The target is a putative exported protein from Enterobacterales.

Target sequence: MMKNVTMTLAALTLATLSFSSIAANLVDSAPVTQEKVGVITACTSSNSISSLQHEMNVKATRMGASSYRIVGAYGNNRLCGSAEIYK

Starting minibinder, 63 residues: PTVDEVKAEIREMFDVLVEDGALEGAKRFVQTLMTVAAEEDDPFNKAILAHLEELLAEVEGLL

All structures and effects on binding here are computational predictions, not measurements.

Checked in silico, V16D looks like a large downgrade. V16, on the binder's first helix, rests against target R78 and C80, and with aspartate there the binder has no reliable predicted pose. The likely cost is putting a charge where nonpolar packing is needed, even with an arginine nearby.

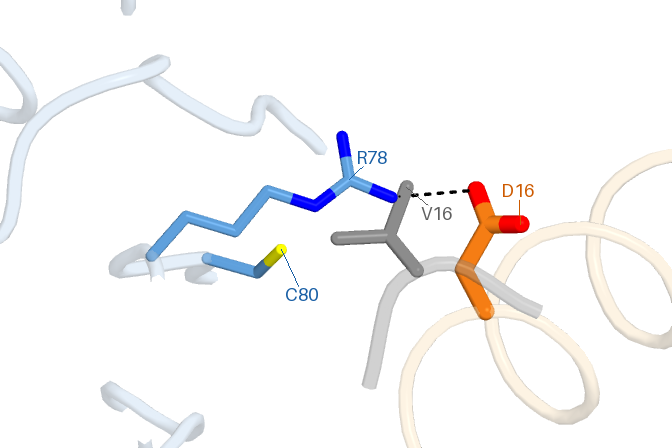
V16D, with the old side chain in gray, the new one in orange, and target R78 and C80 in blue. These views use one predicted model apiece and draw its polar contacts as dashes; a bond that most other predictions lack is treated as absent in the text.

With V16Q, predicted binding weakens sharply. Again no dependable pose replaces the one in which valine meets target R78 and C80. Glutamine is neutral, so charge alone cannot explain both losses, and the site seems to prefer a compact hydrophobic group.

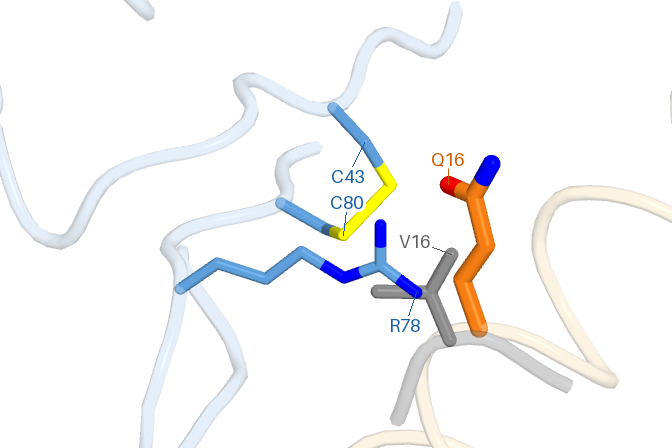
V16Q beside target C43, R78 and C80.

Put simply, D20T is predicted to make this binder stick far less tightly. D20, at the end of the first helix, forms a salt bridge with target R78 and hydrogen bonds to its backbone, while its own backbone bonds to target N76. The threonine variant cannot be placed with confidence, perhaps because its short, branched side chain cannot make the same bonds to this loop.

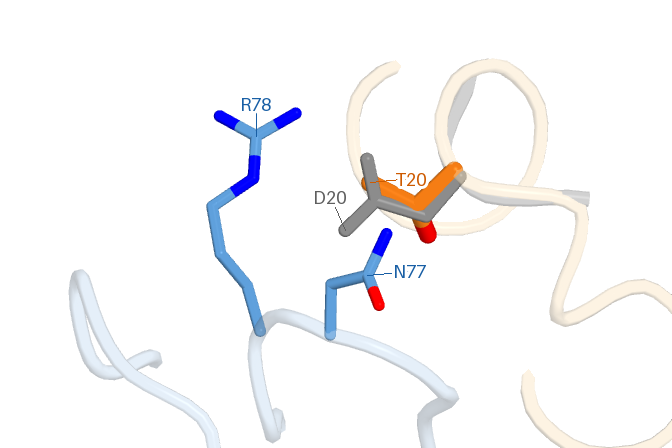
D20T laid onto the earlier design's pose, with target N77 and R78.

In silico, L17F comes out as a major step down. The binder's L17 lies against target Y74 and C80, and the swap leaves the docking uncertain. Phenylalanine is also hydrophobic, which suggests that the trouble lies in the size or shape of its ring.

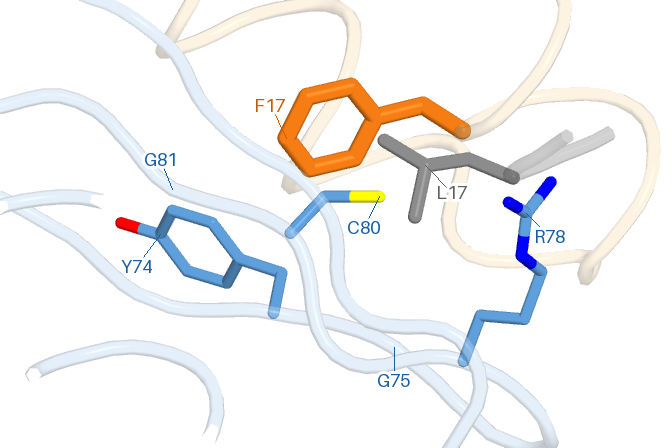
L17F among target Y74, G75, R78, C80 and G81.

With D20Q, modelled binding weakens. Glutamine touches target G75 and hydrogen bonds to the backbone of N76, N77 and R78, but gives up aspartate's salt bridge to R78. Binder E19 loses its bridge to that arginine too, and binder V16 leaves target C80. The new hydrogen bonds apparently do not repay these losses.

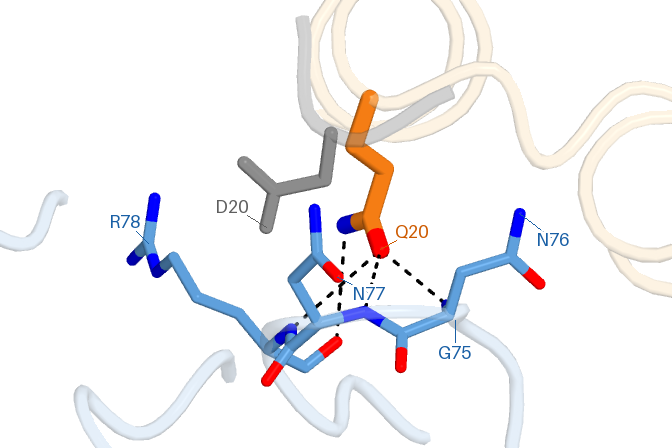
D20Q with target G75, N76, N77 and R78.

M13S is expected to make the binder hold on more tightly, and this variant becomes the best design so far. Methionine on the first helix lies across target T41, A42 and C43, whereas serine touches target C80. The pose shifts, bringing binder P1, V16 and F29 against target M63, C43 and G81, respectively. The smaller side chain may help mainly by letting its neighbors settle differently.

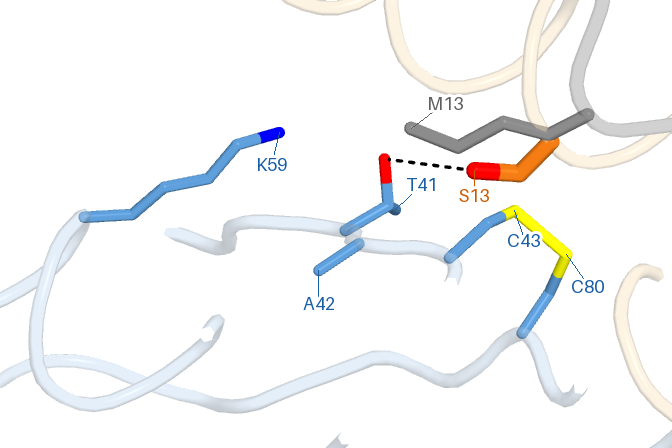
M13S near target T41, A42, C43, K59 and C80.

Checked computationally on top of M13S, F29W looks like a severe downgrade. Tryptophan, on the binder's second helix, keeps phenylalanine's contacts with target T41, Y74 and G81 and adds a hydrogen bond to S82. These contacts do not explain the loss.

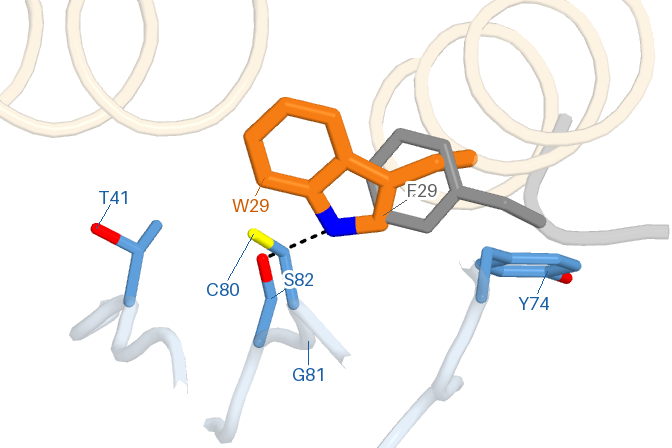
F29W with target T41, Y74, C80, G81 and S82.

With E9Q, predicted binding holds steady, and the swap is not kept. This first-helix position trades a salt bridge with target K59 for hydrogen bonds with target T41. One polar attachment seems able to stand in for the other.

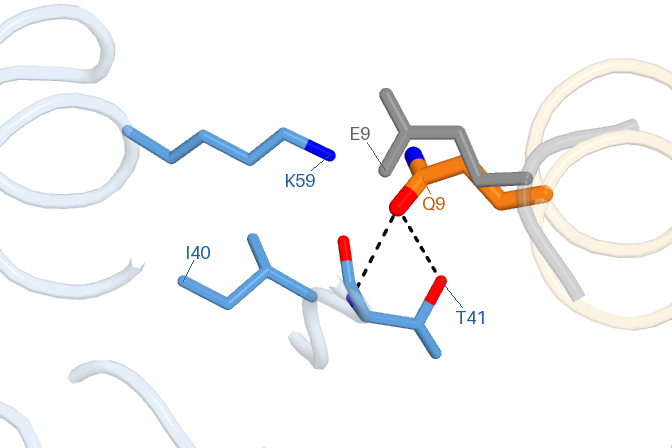
E9Q alongside target I40, T41 and K59.

In short, A22L leaves the binder with a much looser predicted grip. A22 sits in the loop after the binder's first helix, tucked against target G75 and N76. With leucine, no convincing pose emerges, probably because this close approach leaves little room for a larger group.

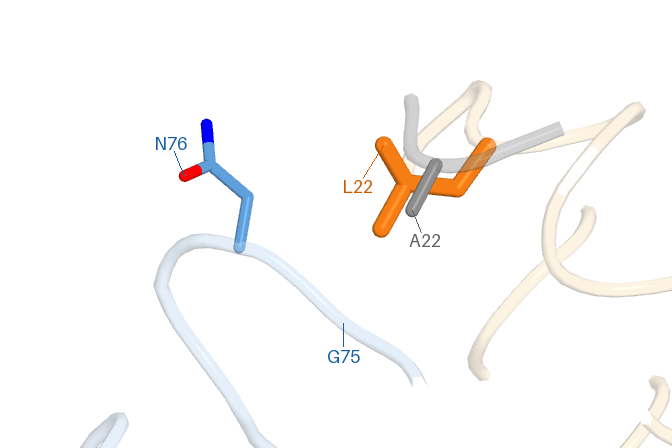
A22L next to target G75 and N76.

A computational check marks G25R as a large downgrade. G25, on the binder's second helix, only grazes target Y74, while arginine reaches G75 and hydrogen bonds to N76. Meanwhile binder A22 loses target G75, and binder F29 loses target G81. The long side chain appears to win its contacts at the expense of existing packing.

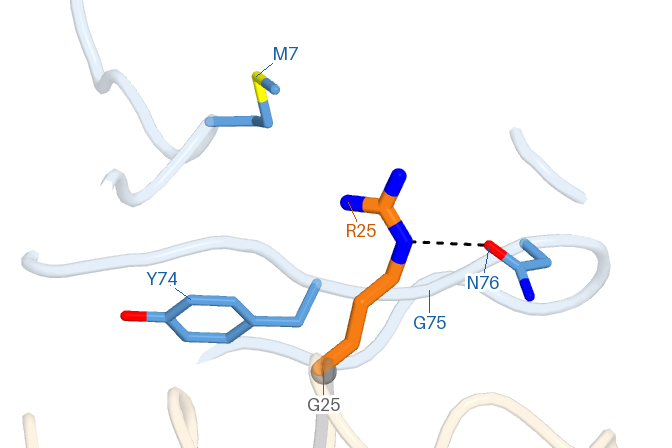
G25R, with the old binder laid onto the new pose, near target M7, Y74, G75 and N76.

With V36L, predicted binding improves, and the swap joins M13S in the best design so far. Valine on the second helix touches target V71 and E84, whereas leucine touches target V39 and E84. Its extra length plausibly gives a better fit against these strands.

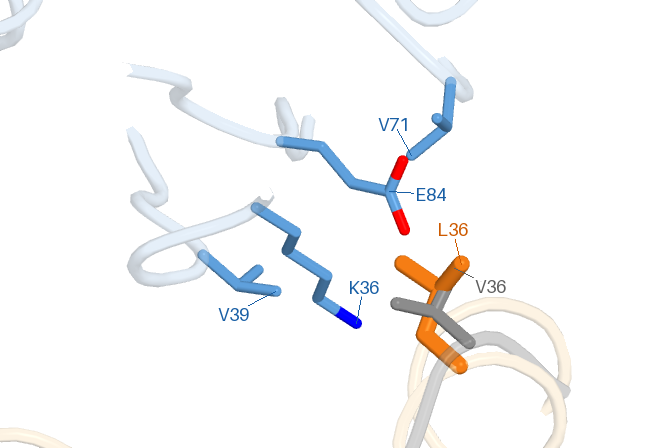
Binder swap V36L with target K36, V39, V71 and E84.

Put simply, E9A is expected to make the binder stick less tightly. The salt bridge to target K59 disappears, and alanine hardly reaches target T41. Since glutamine is tolerated here, the position seems to need a polar contact more than the charge itself.

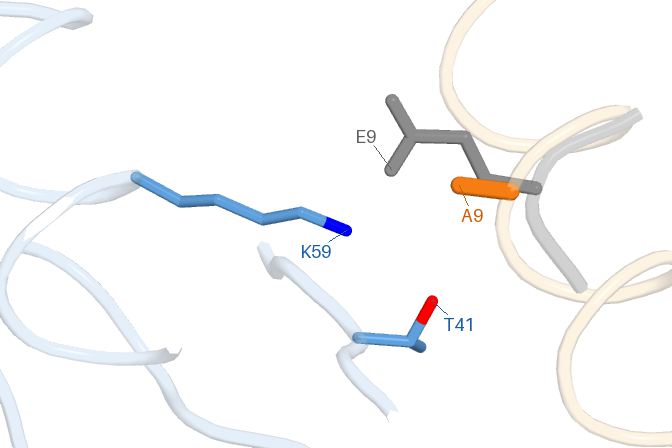
E9A shown with target T41 and K59.

Checked in silico, E24G looks like a wash and is not carried forward. Neither glutamate nor glycine makes lasting contact with the target from this second-helix position, which fits the lack of effect.

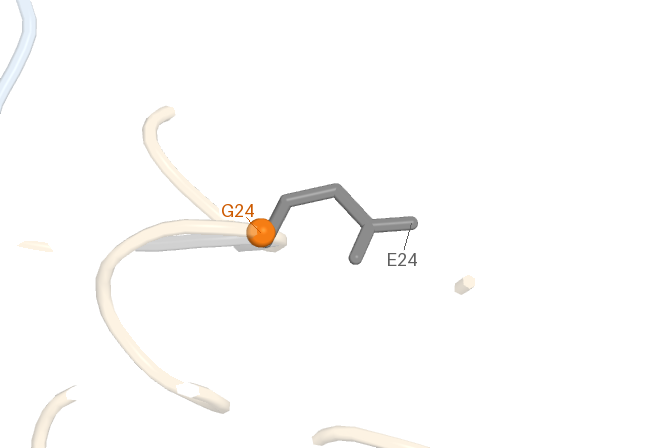
E24G, with no target residue close enough to be drawn.

With L36Q, computed binding stays about level, so leucine remains. Glutamine keeps the contact with target V39, touches V71 in place of E84, and hydrogen bonds to S82. Leucine and glutamine both extend farther than valine, so reach may matter more here than a wholly nonpolar side chain.

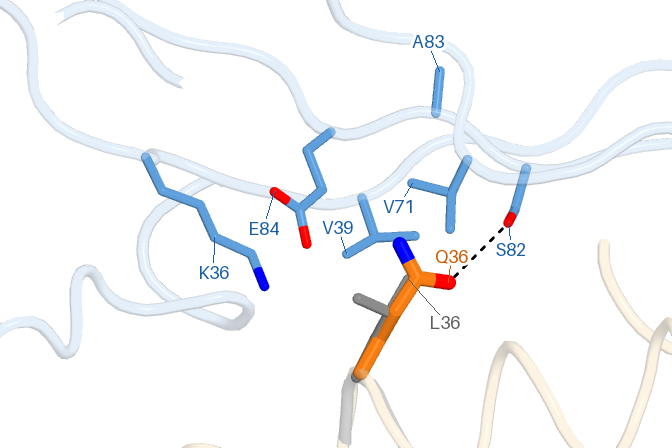
L36Q, with the old binder laid onto the new pose, among target K36, V39, V71, S82, A83 and E84.

A37Y is predicted to make the binder stick far more tightly, and it joins M13S and V36L in the best design so far. Alanine at this second-helix position has no consistent target contact, whereas tyrosine lies against target V39. The backbone of binder L36 also gains a hydrogen bond to target K36. The ring may cover unused surface and steady this end of the helix.

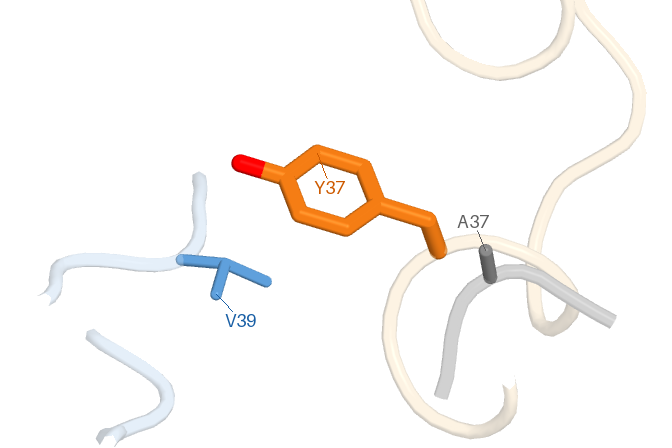
A37Y beside target V39.

In silico, L17I looks like an even trade, and leucine stays. Isoleucine meets the same target residues, Y74 and C80. Nearby, binder D20 gains hydrogen bonds and packing with target N76, while binder A22 loses touch with that residue and binder E19 and D20 lose their salt bridges to target R78. These changes may offset one another.

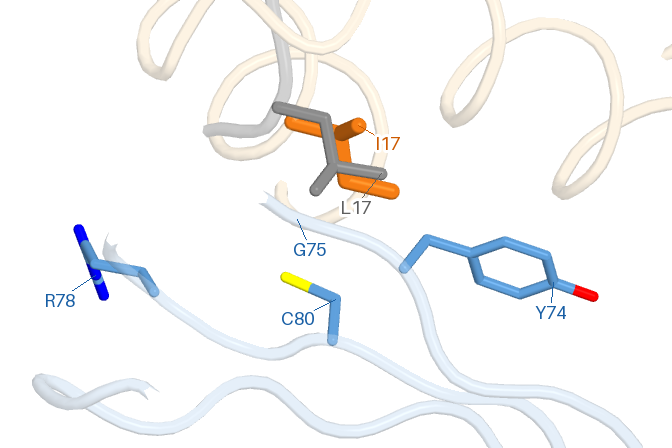
L17I near target Y74, G75, R78 and C80.

With G21K, modelled binding is essentially unchanged, and the swap is left out. Glycine in the binder's loop only brushes target N76, and lysine hydrogen bonds to it through its own backbone. The charged side chain finds no partner, which may be why it adds nothing.

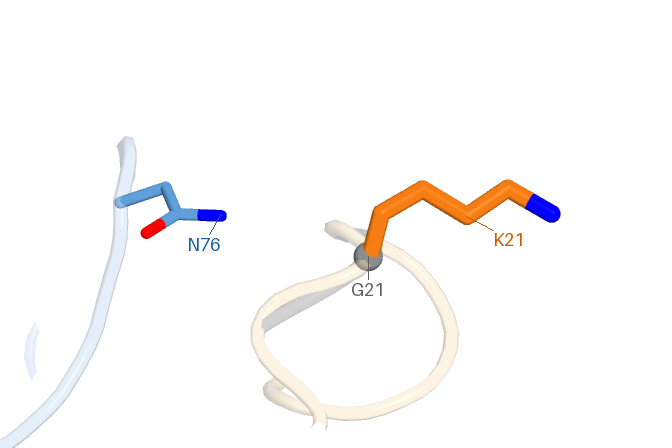
G21K next to target N76.

Put plainly, L17D is expected to loosen the binder's hold greatly. Where leucine sits against target Y74 and C80, aspartate yields no trustworthy pose. Taken with the phenylalanine and isoleucine variants, this points to a site suited to a medium-sized aliphatic side chain.

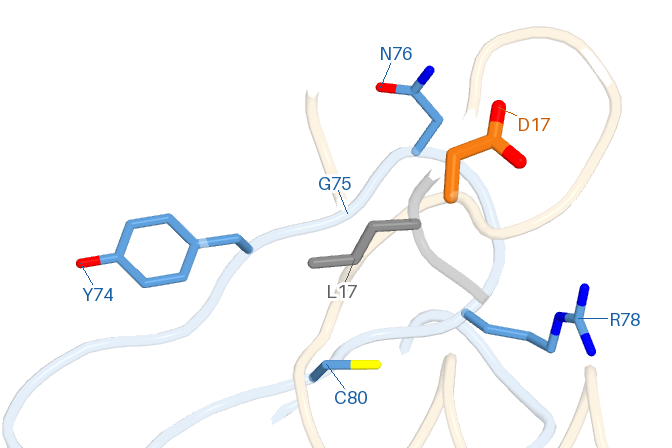
L17D laid onto the earlier design's pose, with target Y74, G75, N76, R78 and C80.

The best design overall is M13S+V36L+A37Y, which ranks far above the start and has a confidently predicted interface.

Final sequence: PTVDEVKAEIRESFDVLVEDGALEGAKRFVQTLMTLYAEEDDPFNKAILAHLEELLAEVEGLL

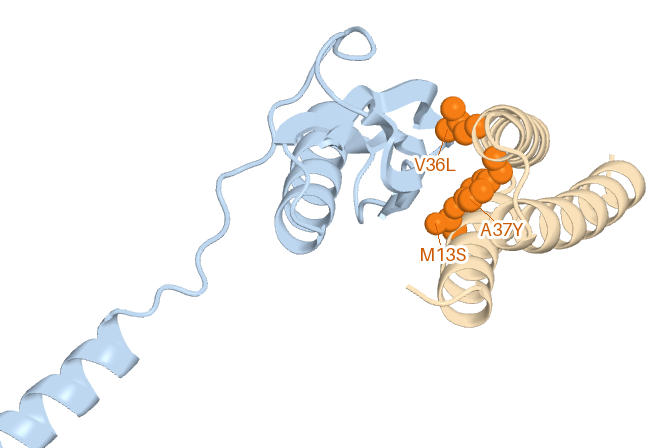
The whole final complex, with the target in pale blue, the binder in pale orange and the side chains that differ from the start as orange spheres.

The predictions favor a binder that lays two helices across the target's strands and fits closely against its loop from G75 to R78. On the binder's first helix, they favor a small serine over methionine at 13, valine at 16, and leucine or isoleucine at 17, all gathered around target C80. Aspartate is the preferred residue of those tried at binder position 20, facing target R78. Binder position 9 does best with a polar side chain long enough to reach target K59 or T41.

On the binder's second helix, the predictions favor phenylalanine at 29 against target T41, Y74 and G81, leucine or glutamine at 36, and tyrosine at 37 against target V39. Binder R28, T32 and L33 also line the interface, and binder E39 and E40 pair with target K36, but no variant tests them. Binder positions 21 and 24 each tolerate the one swap tried.

The predictions disfavor polar side chains at binder position 16, aspartate or phenylalanine at 17, threonine or glutamine at 20, alanine at 9, and added bulk at 22, 25 or 29. New hydrogen bonds alone are a poor guide, since several variants gain them and still rank the same or worse. The modelled gains come with less bulk at binder position 13 and longer side chains reaching toward target V39.